# Side-chain swaps in a minibinder against an Oceanobacillus acetyltransferase

The target was an acetyltransferase from Oceanobacillus, possibly a single domain of it. Its site comprised a helical face, neighbouring loops and a small stretch of strand.

Target sequence: MQTFRELKTEDETAFYRYINQWYLKEEIVIPTATEIKRYKNYQHFIEYLSASKQANFNHNFVPNSTFFLFIGDDIVGASNIRHELNDGLKEIGGHIGYGVAPNERNKGYATKILEHSLIYLKKMQIQEALITCNQKNQFSAKVIINCGGGEISSFKDEKGNITRRFLISLV

Starting 67-residue minibinder: QNPYANISDEGFSEVVETTFELMELLGIDTKDPEALAKMLSVGFSLLLKSPEEFKEEAKKVKEEVEQ

Co-folded model of the target and the binder:
């Protein structure tokens, strides 16, 4: 019943049911890789996501994969998994950006998405996952710690925003 | 959060959609993820500087893909 996979052409209706939860609540879509408004249509969106696994576009881009957690036919959340880190991602973002649809929160799905994402990174022979969250997001910090995260030095930007940073061993 | 933090949403959308349009005009299959990735690499490197340069480089990528 539960599957963690990439989007297919036939998932368009389920994707719009999922993404519209974010728009109806007026929330910023997380991970930002799933923001379909940046594309002309669903087909261009999923073709871009497929191509992004080979993203050698320039120094600001890294190869990445985007997965969705399905419960039956419903999408409840998503993860963007970076296959490597550039300098920016080493400070903010890390290997995994993930989120749960507004109406699907507080059901343990964030933990499941993170666990699936860590399994994927381990299959890619990544030995240590970097995961970050905003300092104000205590729920995300608890999820990361419960999945084996050990906290390391935080990052403070020019505006004073603080990002908490965690490492999870995958060996 | 966003691996393209130095590019606005509008700039990102412009590069991506211009890339799709050029691939159609050049007869390159957008469902081929390697071809699309190569064209996006050209677009992100050049389109923000010069659309004319992007079109010139896209023709070179087409020749390389088709031999």
């Amino acid at each position: 019943m539960q599957t963690f996979r990439e989007l297919k052409t036939e998932d368009e209706t389920a994707f719009y049911r999922y993404i519209n939860q974010w728009y109806l609540k007026e929330e910023i879509v997380i991970p930002t890789a799933t923001e379909i408004k940046r594309y002309k249509n669903y087909q261009h969106f999923i073709e871009y996501l497929s191509a992004s696994k080979q993203a050698n576009f320039n120094h600001n881009f890294v190869p990445n994969s985007t997965f969705f957690l399905f419960i039956g036919d419903d999408i409840v959340g998503a993860s963007n998994i970076r296959h490597e880190l550039n300098d920016g991602l080493k400070e903010i973002g890390g290997h995994i950006g993930y989120g749960v649809a507004p109406n699907e929160r507080n059901k343990g799905y964030a933990t499941k998405i993170l666990e699936h994402s860590l399994i994927y990174l381990k299959k890619m022979q990544i030995q240590e996952a970097l995961i970050t969250c905003n300092q104000k997001n205590q729920f995300s910090a608890k999820v990361i710690i419960n999945c084996g995260g050990g906290e390391i030095s935080s990052f403070k930007d020019e505006k004073g925003n603080i990002t908490r940073r965690f490492l999870i061993s995958l060996v | 959060q966003n691996p393209y933090a130095n590019i606005s949403d509008e700039g990102f959308s412009e590069v991506v959609e211009t890339t799709f349009e050029l691939m159609e005009l050049l007869g390159i299959d957008t469902k081929d993820p390697e071809a699309l990735a190569k064209m996006l690499s050209v677009g992100f490197s050049l389109l923000l500087k010069s659309p004319e340069e992007f079109k010139e480089e896209a023709k070179k990528v087409k020749e390389e893909v088709e031999q």

All structures were predicted, and the binding outcomes were computed from them rather than measured. Each variant was compared with the reference, the best design up to that point. Swapped residues belong to the binder, and their contact partners to the target.

## The helical face and its flanking loops

The first variant was p.Phe12Trp + p.Glu17Asn + p.Pro33Asp. Phe12 had rested against target Arg38, Tyr39 and Tyr48, Glu17 had hydrogen-bonded to His44 and the Lys40 backbone, and Pro33 had met Ser50. It ranked far worse. No reliable pose emerged, so the cause could not be traced to one swap.

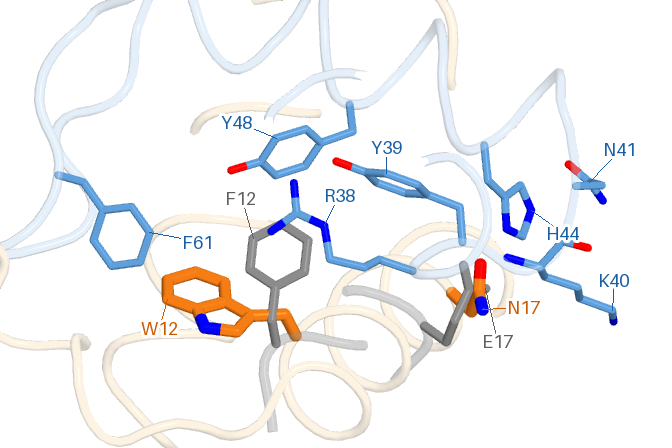
Swaps p.Phe12Trp + p.Glu17Asn are overlaid on the reference pose, with old side chains gray, new ones orange, and target residues including Arg38, His44 and Tyr48 blue. In every panel, a dashed line is a polar contact in that particular model; the description keeps to bonds found in a majority of the models.

In p.Pro3Val + p.Asp9Tyr + p.Leu40Gln, the proline had grazed target Asn60, Phe61 and Arg82, the aspartate had contacted Arg38, and the leucine had lain against Tyr48 and Phe57. Predicted binding was greatly reduced, and the binder's placement became uncertain. Polar glutamine may have suited those aromatic rings poorly, although it was not tested alone.

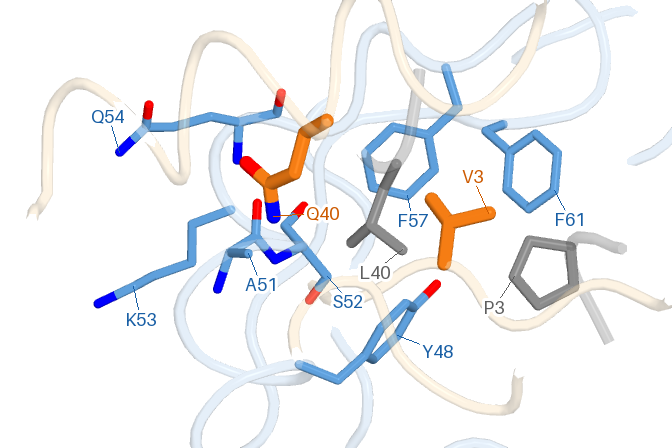
Swaps p.Pro3Val + p.Leu40Gln are superimposed on the reference pose near target Tyr48, Phe57 and Phe61.

Variant p.Glu34Thr + p.Ala37Lys altered the binder's second helix, where Glu34 had brushed target Gln54 and Ala37 had nestled against Ala51, Gln54 and Phe57. The predicted effect was strongly negative. The binder shifted, and Lys37 retained only Gln54, suggesting too little room for a long, charged side chain.

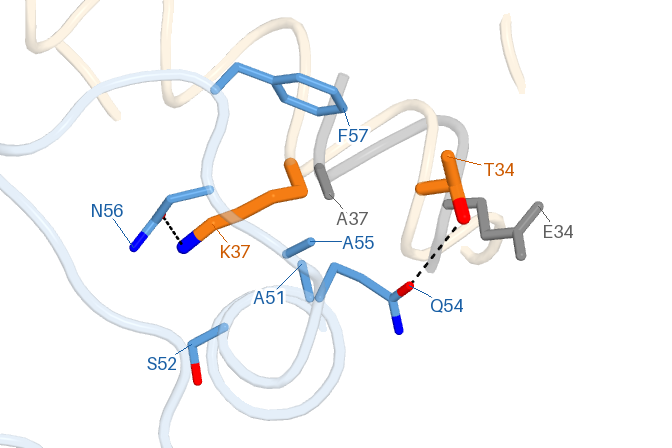
Swaps p.Glu34Thr + p.Ala37Lys appear beside target Ala51, Gln54 and Phe57.

## The binder's N-terminal loop and both helices

Swaps p.Tyr4Trp + p.Asn6Ala replaced a tyrosine that had contacted target Tyr48 and Phe61, hydrogen-bonding to the former, and an asparagine without a stable partner. Predicted binding was essentially unchanged. Trp4 lay against Asn60 instead, perhaps offsetting the lost contacts. The starting design remained the reference.

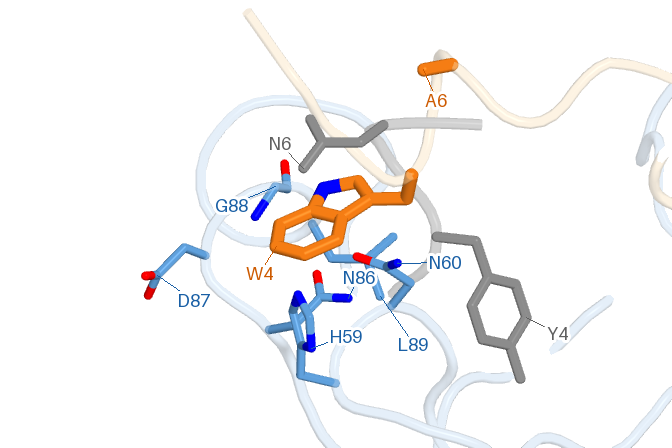
Swaps p.Tyr4Trp + p.Asn6Ala appear near target His59 and Asn60, with the old binder overlaid on the new pose.

The same tyrosine was changed in p.Tyr4Ile + p.Ser13Ile, along with a serine that had hydrogen-bonded to the target Arg38 backbone. This variant was predicted to bind far more weakly and had no dependable pose. Isoleucine lacks a hydroxyl, so the loss of hydrogen bonding may have contributed.

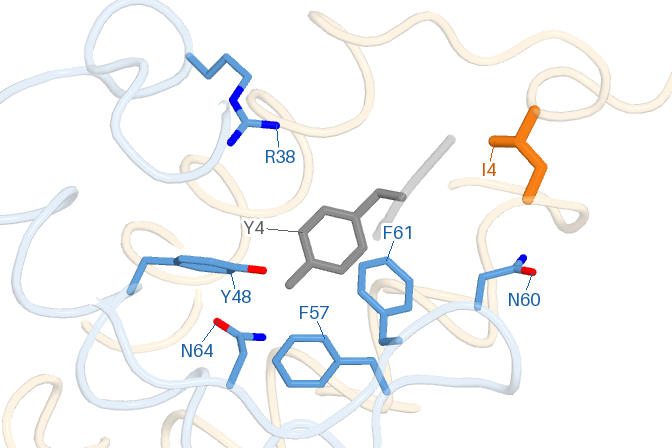
Swap p.Tyr4Ile is placed on the reference pose beside target Tyr48 and Phe61.

Variant p.Pro3Phe + p.Glu34Lys + p.Ser41Asn changed two marginal contacts, Pro3 near target Phe61 and Glu34 near Gln54, plus Ser41, which had hydrogen-bonded to the backbone of Asn56 and Phe57. It ranked far worse, leaving no trustworthy contacts to explain why.

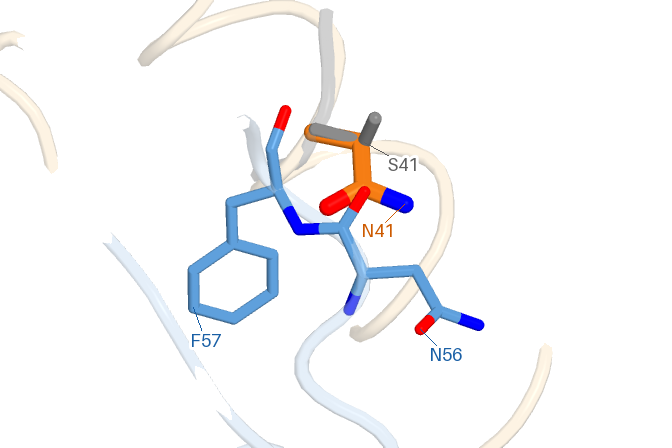
Swap p.Ser41Asn is overlaid on the reference pose beside target Asn56 and Phe57.

In p.Phe20Val + p.Glu34Ile, the phenylalanine had leaned on target His44 and Glu47, while the glutamate had skimmed Gln54. The pair was predicted to diminish binding sharply. No clear pose was found; valine was possibly too short to cover the surface that the ring had reached.

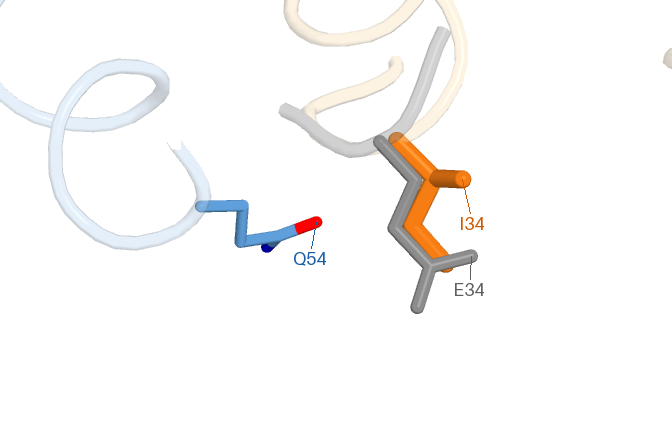
Swap p.Glu34Ile is shown on the reference pose with target Gln54.

Next came p.Pro3Phe + p.Ser41Asn + p.Ser45Asn. Pro3 had been peripheral, Ser41 had bonded to the target backbone at Asn56 and Phe57, and Ser45 had lacked a steady partner. The variant ranked better and became the reference. Asn41 hydrogen-bonded to the backbone of target Asn56 and Asn58 and lay against His59. Asn45 grazed His59, and Phe3 grazed Arg82 and Leu89. Binder Phe44 also gained His59, while Ile7 lost Phe61.

An amide both donates and accepts hydrogen bonds, which plausibly suited this exposed loop backbone. The earlier variant sharing Phe3 and Asn41 had carried Lys34 and Ser45, implying that Lys34 was harmful, Asn45 helpful, or both.

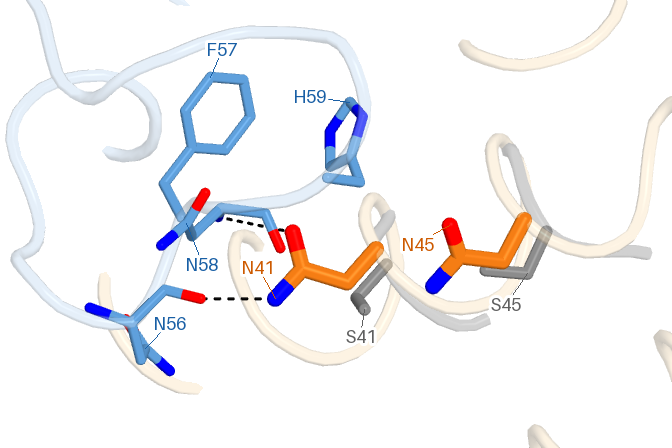
Swaps p.Ser41Asn + p.Ser45Asn face target Asn56, Phe57, Asn58 and His59.

## The surface around target Lys40 and His44

Variant p.Gly11Asp + p.Glu17Asp modified the first helix, where Gly11 had made no lasting contact and Glu17 had hydrogen-bonded to target His44 and the Lys40 backbone. Predicted binding was improved, and both swaps were carried into the new reference. Asp11 had no stable partner and Asp17 only brushed Lys40, so local contacts did not explain the gain. Elsewhere, binder Asn41 settled against target Asn58 and Asn45 hydrogen-bonded to it, while binder Glu34, Ala37 and Phe44 lost contacts with that loop.

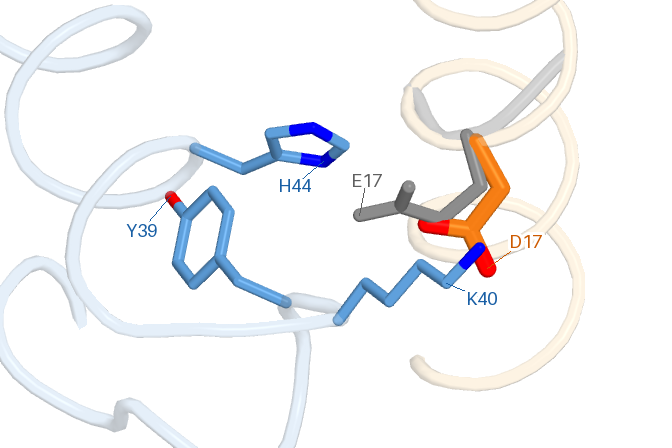
Swap p.Glu17Asp appears with target Tyr39, Lys40 and His44.

Before p.Phe20Leu + p.Thr30Ser, Phe20 had spanned target His44 and Glu47, and Thr30 had hydrogen-bonded to Glu47. The predicted effect was negative. Ser30 preserved the bond, but Leu20 reached only His44, pointing to loss of the broad ring as the likelier cause.

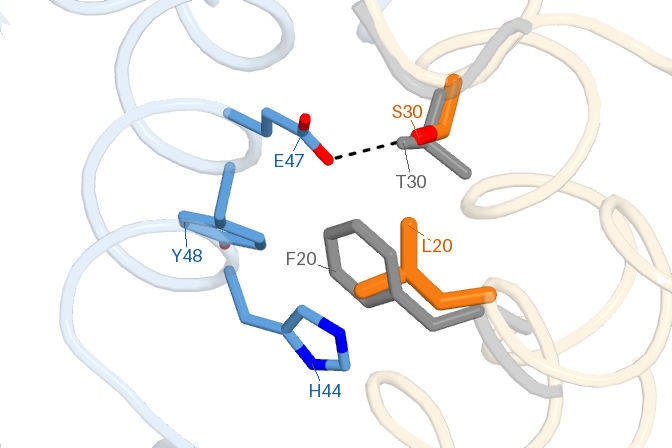
Swaps p.Phe20Leu + p.Thr30Ser sit beside target His44, Glu47 and Tyr48.

## The Phe61 loop and the helical face

In p.Phe3Tyr + p.Glu24Asp + p.Asn45Gln, the phenylalanine had by then rested on target Phe61 and Asn80, the glutamate had grazed His44, and the asparagine had bonded to Asn58. The variant ranked about the same and was not retained. Tyr3 and Asp24 had no steady partners, Gln45 merely brushed His59, and binder Tyr4 lost Phe61. These losses left the neutral result unexplained.

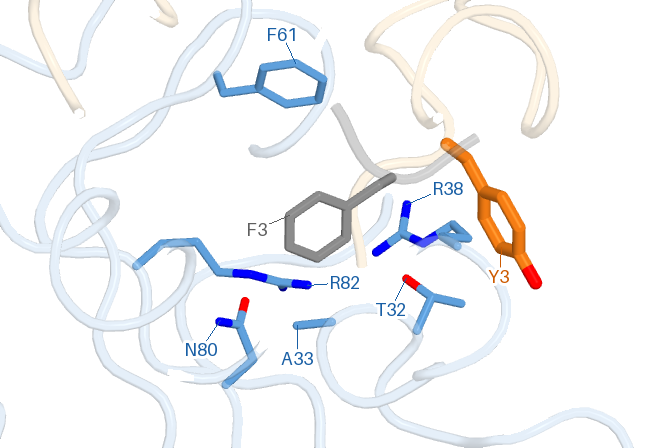
Swap p.Phe3Tyr is drawn with target Phe61, Asn80 and Arg82.

Variant p.Asp17Glu + p.Phe20Leu + p.Lys31Pro replaced the ring on target His44 and Glu47 and two light contacts, Asp17 with Lys40 and Lys31 with Gln43 and Glu47. It was predicted to bind much more weakly, and its pose was unresolved. Leu20 had already accompanied a decline, and restoring Glu17 or constraining the loop with proline may have added to the cost.

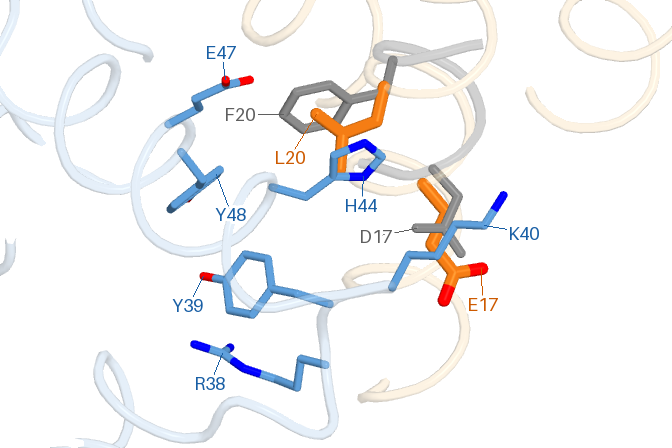
Swaps p.Asp17Glu + p.Phe20Leu are superimposed on the reference pose near target Lys40, His44 and Glu47.

Swaps p.Phe3Leu + p.Phe12Ile exchanged two rings: Phe3 had contacted target Phe61 and Asn80, and Phe12 had contacted Arg38, Tyr39, Tyr48 and Phe61. Predicted binding was reduced. Leu3 made only glancing contacts, Ile12 kept only Arg38, and binder Asn41 lost its bond to Asn56. Binder Tyr4 regained target Tyr48 and Asp9 formed a salt bridge with Arg38, apparently too little to replace the aromatic packing.

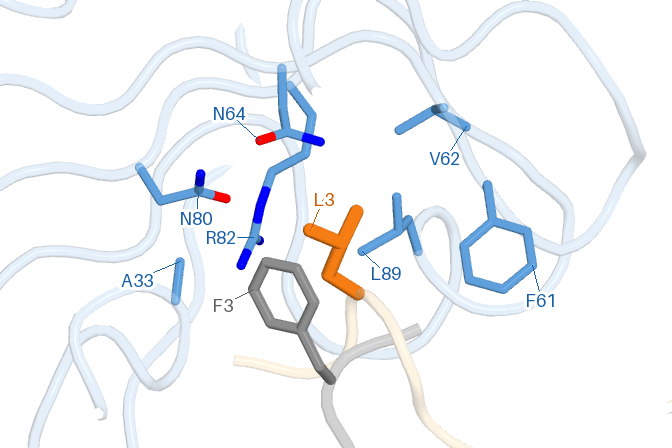
Swap p.Phe3Leu appears among target Phe61, Val62, Asn80 and Arg82.

In p.Tyr4Lys + p.Phe20Asp + p.Glu24Asp, Tyr4 had lain against target Phe61, Phe20 had covered His44 and Glu47, and Glu24 had skimmed His44. The variant ranked far worse and could not be placed reliably. Asp20 may have been repelled by target Glu47, compounding the removal of two rings.

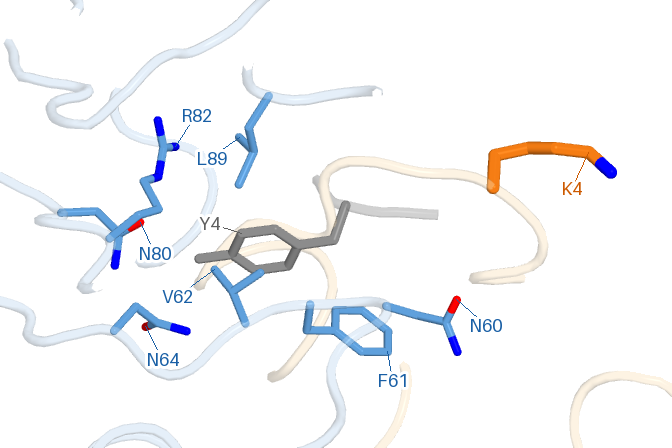
Swap p.Tyr4Lys is overlaid on the reference pose near target Asn60 and Phe61.

Variant p.Ala5Ser + p.Leu22Glu + p.Glu24Asp changed two residues without stable partners and the glutamate bordering target His44. The predicted effect was neutral, and the reference was kept. Ser5 met target Phe61 and binder Ala37 regained Phe57, possibly balancing the lost bond from Asn45 to target Asn58.

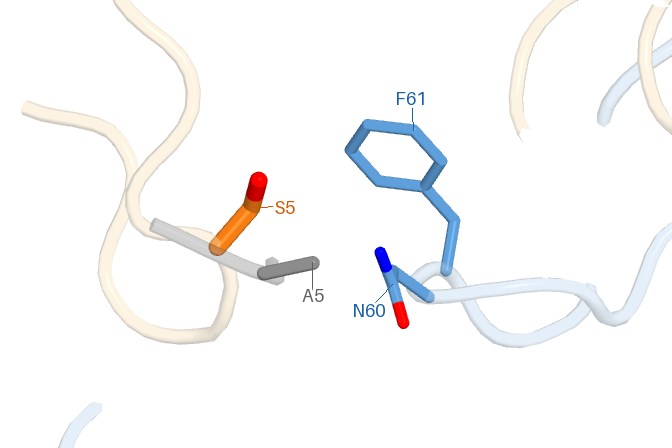
Swap p.Ala5Ser lies beside target Asn60 and Phe61.

In p.Phe20Gly + p.Lys38Arg + p.Phe44Pro, Phe20 had contacted target His44 and Glu47, Lys38 had grazed Asn56, and Phe44 had rested on Phe61. The combination was predicted to diminish binding greatly and gave no credible pose. Glycine and proline both removed rings and probably destabilized their helices.

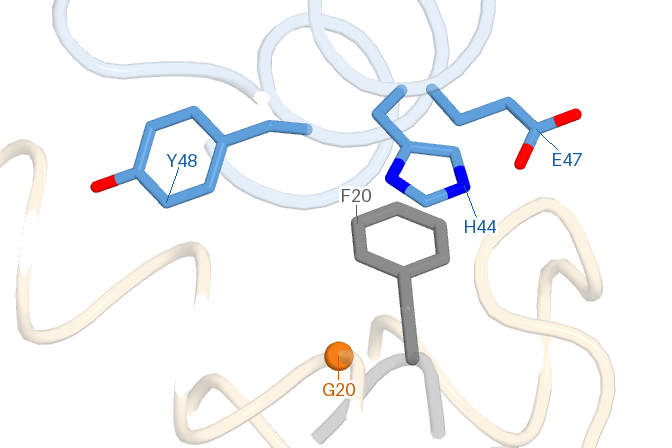
Swap p.Phe20Gly is placed on the reference pose with target His44, Glu47 and Tyr48.

## The whole interface

The best design carried p.Pro3Phe + p.Gly11Asp + p.Glu17Asp + p.Ser41Asn + p.Ser45Asn. It ranked far better than the start, and its interface was predicted with confidence.

Final sequence: QNFYANISDEDFSEVVDTTFELMELLGIDTKDPEALAKMLNVGFNLLLKSPEEFKEEAKKVKEEVEQ

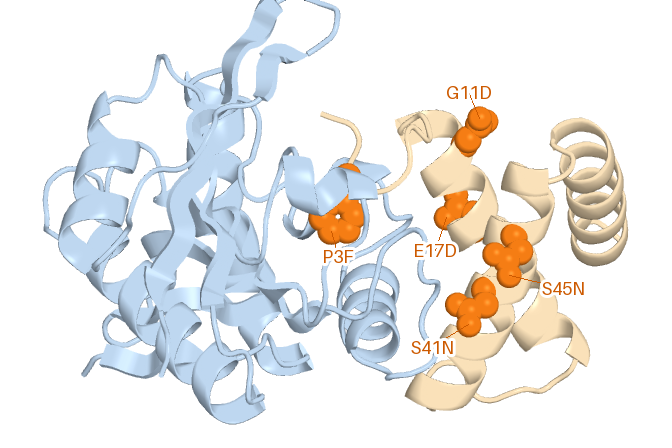
The final complex shows the target in pale blue, the binder in pale orange, and side chains differing from the start as orange spheres.

The predictions favored aromatic side chains at binder positions 12 and 20, with Phe12 among target Arg38, Tyr39, Tyr48 and Phe61, and Phe20 across His44 and Glu47. Binder Val16, Leu36, Leu40 and the small Ala37 completed the nonpolar face, while Phe3, Tyr4, Ile7 and Phe44 surrounded target Phe61. The favored polar groups were asparagines at 41 and 45 facing the target's Asn56–Asn58 loop, hydroxyls at 13 and 30 for the Arg38 backbone and Glu47, and aspartates at 11 and 17 as a pair.

The predictions disfavored variants that replaced Phe12 or Phe20, put lysine at 37 or glutamine at 40, or introduced glycine and proline at helical contacts. Every variant replacing Glu34 also ranked far worse, despite its slight contact. Because swaps were always combined, these preferences remained inferences for any single position.